Scientist: The target is the sulfur carrier protein ThiS from Sporomusaceae: MTLTINGKEEIVANGTTLAALIQEKGLKPAVIVVEYNGTIVKKEEWPNIILKNTDCLEIVAFIGGG

The starting nanobody is: EVQLLESGGGEVQPGGSLRLSCAASGFAISKSNMSWYRQAPGKQREWVSTIFRSGKTIYAESVKGRFTISRDNAKNTLYLQMSSLRAEDTAVYYCAKIDFGGDISDPFGRSWGQGTLVTVKP

Predicted complex (target, then binder):
């Protein structure tokens, strides 16, 4: 299936949860905020969100690096 | 190409106010997640605030209630209104465009401006 992450299309396996995507991308849950289809979702909700075709994610860090 | 130019920094007394601006070119800020970061002398760069593409805003706890992030999509400019400034707010402030799919050291692919210095007198 195809998602949009921060305005860029990404191909993801069917049935992937938001929690699994975050883990797969190597992102640290403690330092990010996720907006799922216009709603900010807390990390406790991520395992229960099954991603769908055309879903939109906005993922931002709130701890600096670099 | 993506360019970000911060301005509006300067010296201010404790309790004072400043408004920072970030003029963007090469992309539309209305279609991007935009953040402010800051770096105090001898410290790591830290996140201050984000405005999501949707227009939702979030703030670091240390600035919540004192700072307001906003944007003017017609001018392609990001703002940070700072009030009730304290000595610990002294830092170089950076505007950032947040992408996804950067390298291992910065998976968000952030594009940075040159920074603008804010000094709050002790």
């Amino acid at each position: 299936m195809t998602l949009t992450i921060n305005g860029k299309e990404e191909i993801v396996a069917n049935g992937t949860t938001l929690a699994a995507l975050i883990q797969e991308k190597g992102l640290k849950p403690a330092v990010i905020v996720v907006e799922y289809n216009g709603t900010i979702v807390k990390k406790e909700e991520w395992p229960n969100i099954i991603l769908k075709n055309t879903d939109c994610l906005e993922i931002v860090a709130f701890i600096g690096g670099g | 190409e993506v360019q970000l130019l911060e301005s509006g920094g300067g010296e201010v007394q404790p309790g004072g106010s400043l408004r920072l601006s970030c003029a963007a070119s090469g992309f539309a800020i209305s279609k991007s997640n935009m953040s402010w970061y800051r770096q105090a002398p001898g410290k790591q760069r830290e996140w201050v605030s984000t405005i999501f593409r949707s227009g939702k805003t979030i703030y670091a706890e240390s600035v919540k209630g004192r700072f307001t992030i906003s944007r003017d999509n017609a001018k392609n400019t990001l703002y940070l209104q700072m009030s009730s400034l304290r000595a610990e707010d002294t830092a170089v402030y950076y505007c950032a465009k947040i992408d996804f799919g950067g390298d291992i050291s910065d998976p968000f692919g952030r594009s940075w401006g040159q920074g603008t210095l804010v000094t709050v007198k002790p």

With residues numbered sequentially along each chain, where do they meet?

Colleague: The binder's CDR1 and CDR2 face target strands bearing hydrophobic Val33 and Val60 beside acidic Glu35 and Glu58. CDR3 reaches the target's Ile5, Asn6, Lys25 and Leu27, while framework residues meet its tail around Phe62. Every structure and outcome here is a computational prediction, not a measurement.

Scientist: What does I98F+R110Y do?

Colleague: It ranks better and becomes the working design. In CDR3, Phe98 extends isoleucine's contact with target Val60 to Ala61. Arg110 only skimmed the target's tail, whereas Tyr110 hydrogen-bonds to the Ala61 backbone and rests against Ile63. Both rings plausibly suit this nonpolar stretch.

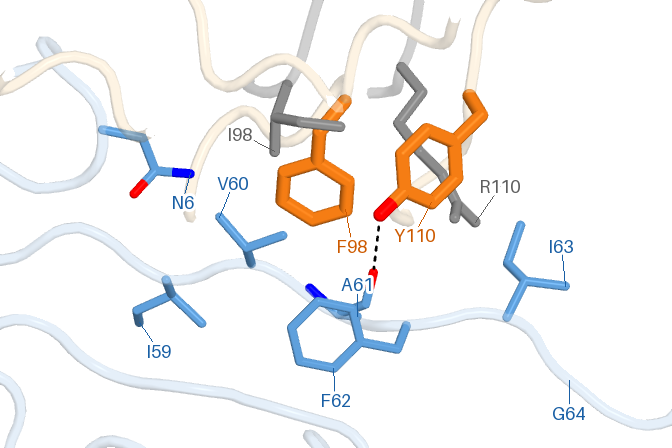
I98F+R110Y near target Val60, Ala61 and Ile63, with old side chains gray, new ones orange and target residues blue. These views use one predicted model apiece and draw its polar contacts as dashes; the text counts only contacts that most of the models share.

Scientist: And N33I+F52Q?

Colleague: That ranks far worse, with no reliable pose. It removes Asn33's hydrogen bond to target Glu58 and the Phe52 ring covering target Val33 and Val60. Either loss could matter.

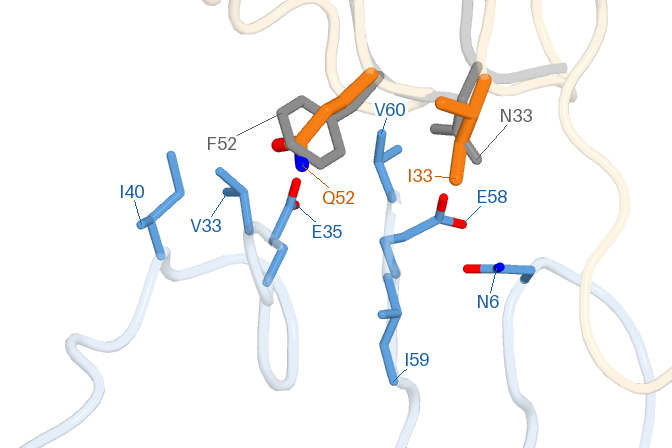
N33I+F52Q near target Val33, Glu58 and Val60.

Scientist: What about S54T+F100W?

Colleague: Predicted affinity rises, and both changes stay. In CDR2, Thr54 keeps serine's hydrogen bond to target Glu35 and adds packing against Glu35 and Glu58. The larger Trp100 retains phenylalanine's contacts with target Leu27 and Ile59 and also reaches Lys25.

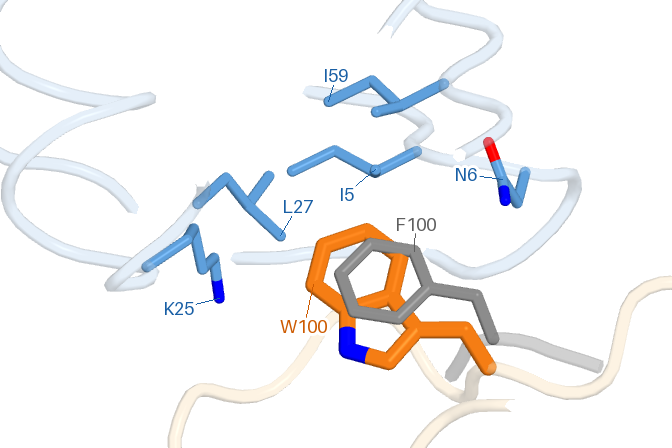
F100W near target Lys25, Leu27 and Ile59.

Scientist: How does I58L+I104P fare?

Colleague: It ranks better and is carried forward. Leu58 meets target Val33 as isoleucine did, and Pro104 loosens contact with target Lys25, so neither contact explains the gain. Proline may reshape CDR3, since Trp100 now reaches target Ile5 and Asn6.

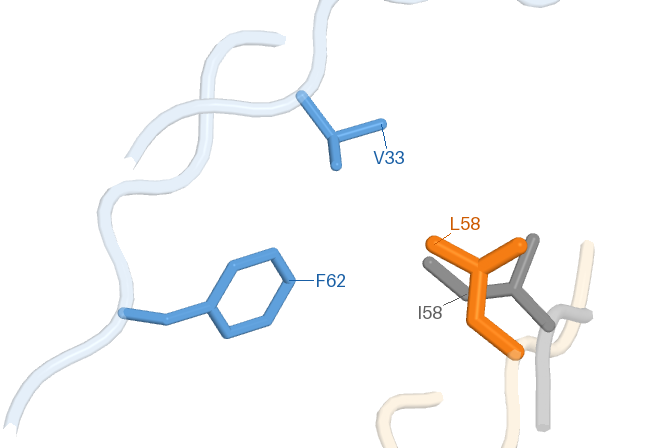
I58L near target Val33 and Phe62.

Scientist: And T50I+W100E?

Colleague: The modelled interaction gets much weaker. Ile50 gains contact with target Val60, but Glu100 touches only target Asn6, giving up tryptophan's packing on Ile5, Lys25, Leu27 and Ile59 and its hydrogen bond to Glu10. A carboxylate probably suits this largely hydrophobic patch poorly.

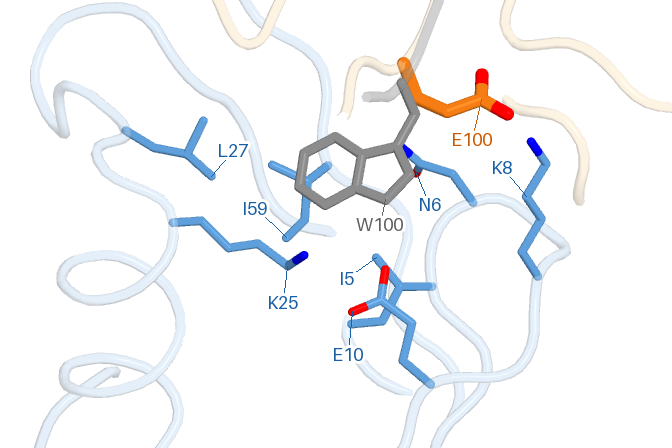
W100E near target Ile5, Asn6, Glu10 and Leu27.

Scientist: What happens with N33H+D103S?

Colleague: This variant is expected to be a stronger binder and becomes the working design. In CDR1, His33 trades asparagine's hydrogen bond to target Glu58 for bonds to Asn6 and the Ile59 backbone. Binder position 103 only grazes target Lys25 either way, so histidine is the likelier contributor, though it isn't isolated.

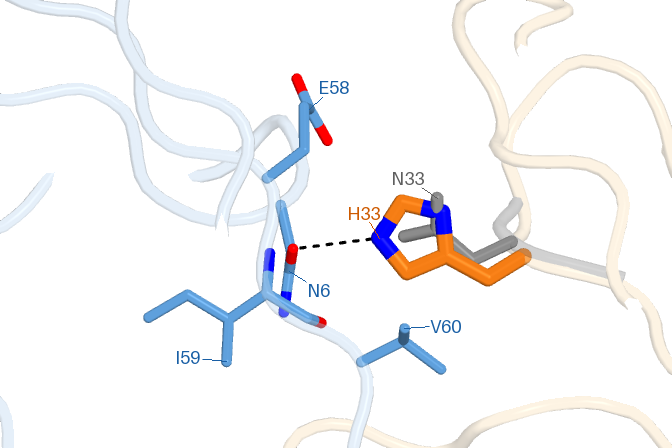
N33H near target Asn6, Glu58 and Ile59.

Scientist: And F52D+P104R?

Colleague: It ranks far worse, and its placement is uncertain. Aspartate would replace a ring lying against target Glu35 and Glu58 with a like charge, possibly repelling them. Replacing Pro104, which touched target Lys25, might also loosen CDR3.

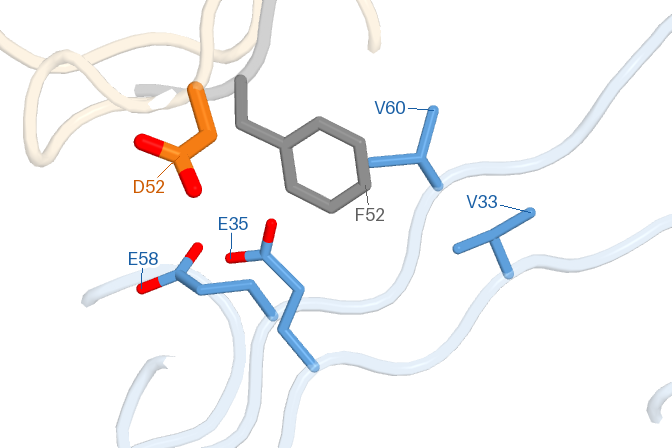
F52D near target Val33, Glu35, Glu58 and Val60.

Scientist: What about F52L+K56T?

Colleague: The modelled interaction gets stronger, so both are kept. Leu52 holds on to target Glu35 and Val60 but lets go of Val33 and Glu58. Thr56 exchanges lysine's contacts with target Gly38 and Ile40 for a hydrogen bond to Glu35. Smaller side chains may let CDR2 settle more comfortably.

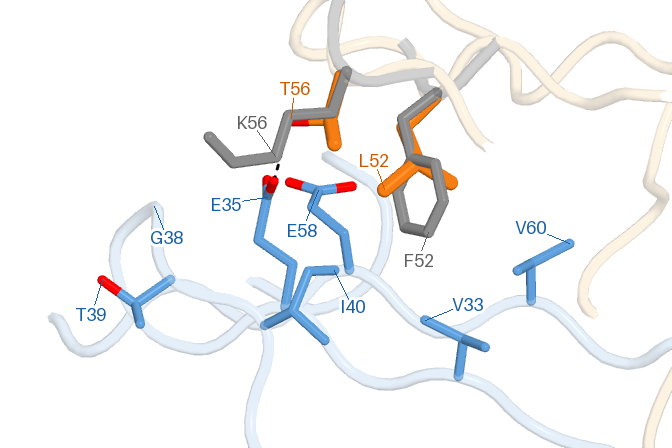
F52L+K56T near target Glu35, Gly38, Ile40 and Val60.

Scientist: How does W100L+Y110F compare?

Colleague: It ranks about the same, so the working design stands. Leu100 keeps only target Asn6 and Leu27 from tryptophan's contacts. Phe110 still meets target Ile63 but lacks the hydroxyl that bonded to Ala61. The contacts don't explain why these losses are tolerated.

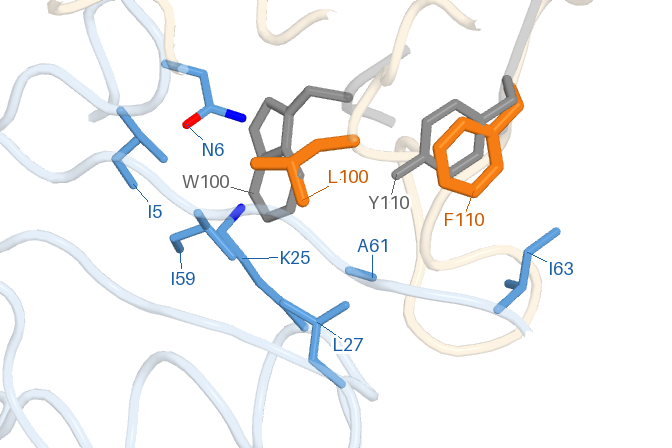
W100L+Y110F near target Asn6, Leu27, Ala61 and Ile63.

Scientist: And R53Y+S103W?

Colleague: Predicted affinity falls sharply. Tyr53 hydrogen-bonds to target Glu58 but loses arginine's salt bridge there, along with contacts to Asn6 and Gly7. Trp103 spreads over target Ile5, Glu10, Lys25 and Leu27, while the binder's Trp100 loses its Glu10 bond. Lost charge pairing or crowding could be responsible.

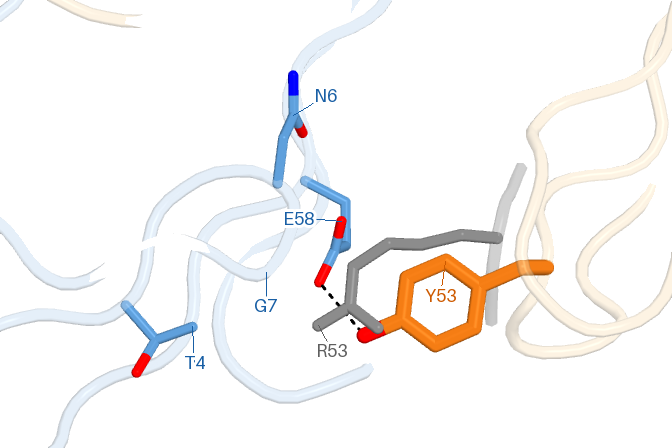
R53Y near target Asn6, Gly7 and Glu58.

Scientist: What does F98V+W100F give?

Colleague: A variant expected to be a much weaker binder. Val98 keeps target Val60 but no longer reaches Ala61, and Phe100 loses target Ile59 and the Glu10 hydrogen bond. The binder's Gly102 also loses its backbone bond to target Lys25, suggesting that CDR3 sits less snugly.

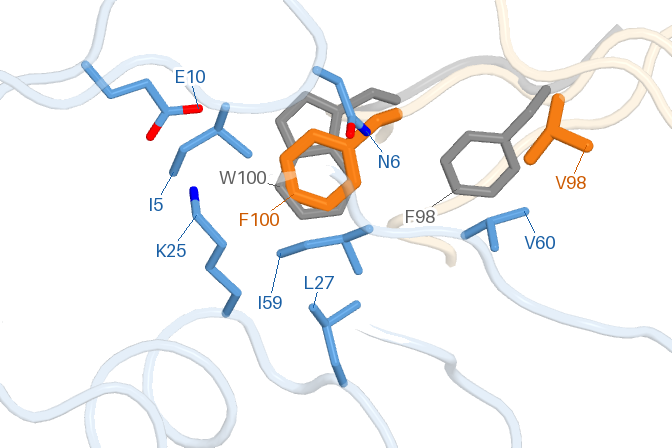
F98V+W100F near target Glu10, Ile59 and Val60.

Scientist: And L52I+R53K?

Colleague: It ranks worse. Ile52 touches target Glu58 instead of Glu35 and Val60. Lys53 preserves the salt bridge to target Glu58 but not arginine's packing on Asn6, Gly7 and Glu58. Shape seems to matter even when charge and hydrophobicity are conserved.

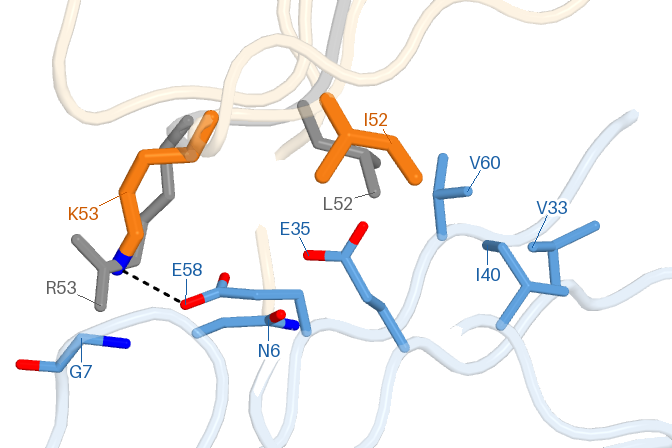
L52I+R53K near target Asn6, Glu35, Glu58 and Val60.

Scientist: What about H33K+T56R?

Colleague: That ranks far worse and yields no dependable pose. His33 bonded to target Asn6 and Ile59, and Thr56 to target Glu35. Long cationic side chains may fail to reproduce those bonds, despite the acidic surface nearby.

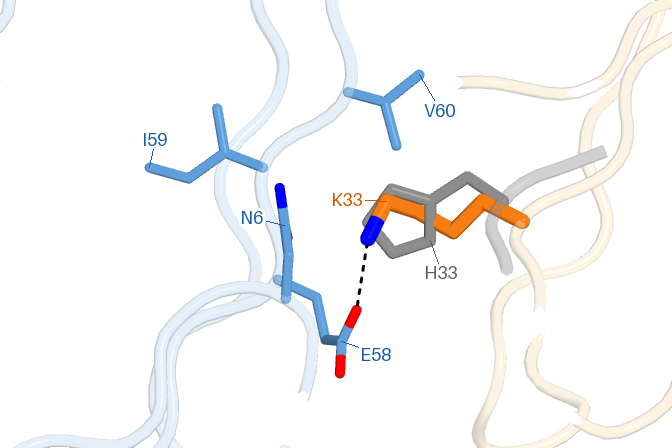
H33K near target Asn6, Glu58 and Ile59.

Scientist: How does W100F+Y110F do?

Colleague: Predicted affinity falls. Phe100 retains only target Lys25 and Leu27, and Phe110 loses the bond to target Ala61. The earlier W100L+Y110F variant held level and differs only at position 100, so leucine apparently fits better than phenylalanine in this setting.

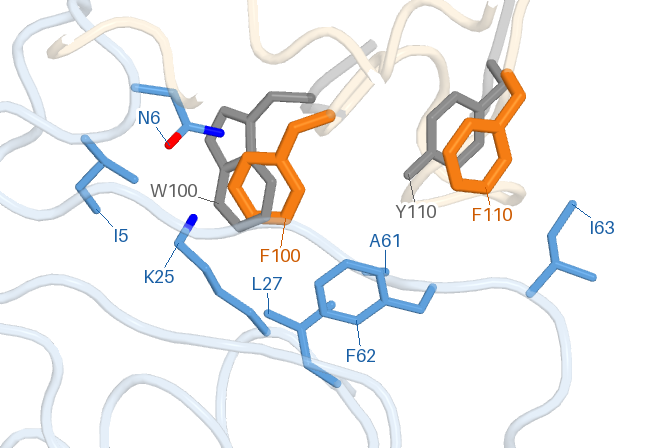
W100F+Y110F near target Lys25, Leu27, Ala61 and Ile63.

Scientist: And T50D+Y110W?

Colleague: The modelled interaction gets far weaker. Trp110 lies against target Ala61, Phe62 and Ile63 but forfeits tyrosine's hydrogen bond. Asp50, like threonine, hardly reaches target Val60 and Phe62, yet a charge beside those nonpolar residues may be costly.

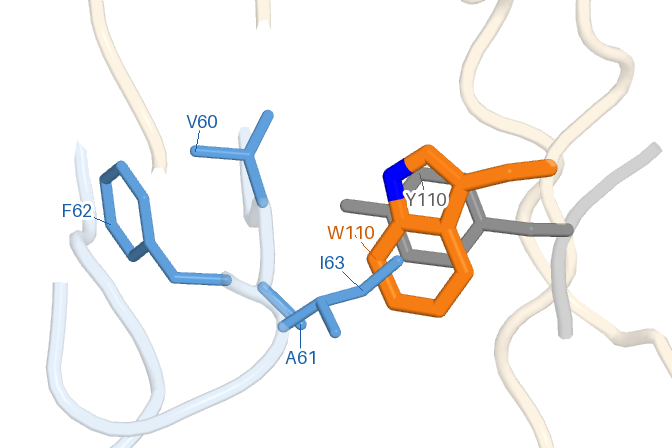
Y110W near target Ala61, Phe62 and Ile63.

Scientist: What about F98R+P104L?

Colleague: It ranks far worse. Arg98 gives up phenylalanine's packing on target Val60 and Ala61. Where proline met only target Lys25, Leu104 also covers Ile5, Leu27 and Ile59, while the binder's Trp100 loses target Ile5, Asn6 and Glu10. Leucine and tryptophan may be competing for one patch.

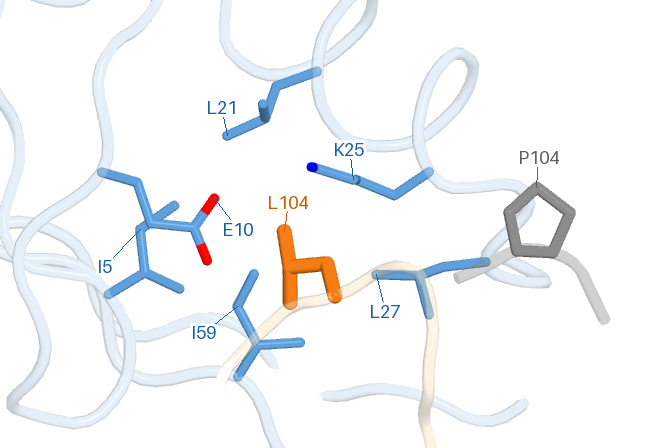
P104L near target Ile5, Lys25, Leu27 and Ile59, with the old binder laid onto the new pose.

Scientist: Which design ranks best overall?

Colleague: The one carrying N33H+F52L+S54T+K56T+I58L+I98F+F100W+D103S+I104P+R110Y. It ranks far better than the start, with a confidently predicted interface.

Its sequence is: EVQLLESGGGEVQPGGSLRLSCAASGFAISKSHMSWYRQAPGKQREWVSTILRTGTTLYAESVKGRFTISRDNAKNTLYLQMSSLRAEDTAVYYCAKFDWGGSPSDPFGYSWGQGTLVTVKP

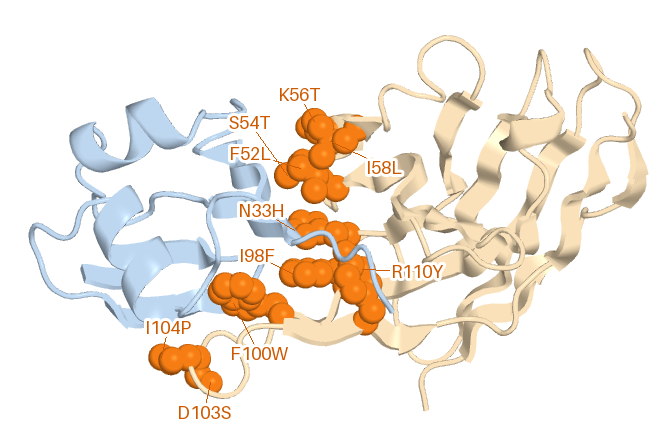
The whole final complex, with the target pale blue, the binder pale orange and side chains that differ from the start as orange spheres.

Scientist: So what does this target want from a binder?

Colleague: Along the target's strands, the predictions favor His33 bonding to target Asn6 and Ile59, Leu52 against target Val60, Arg53 paired with target Glu58, and threonines at 54 and 56 bonding to target Glu35. In CDR3, they favor Phe98 over target Val60 and Ala61, Trp100 on the patch around target Leu27, and Tyr110 along the tail, although Leu100 with Phe110 ranks similarly.

Because the changes come in pairs, individual preferences are inferences. Still, the predictions argue against charges at binder positions 50, 52, 98 and 100, long cations at 33 and 56, and bulky hydrophobic residues at 103 or 104 that intrude on Trp100's patch.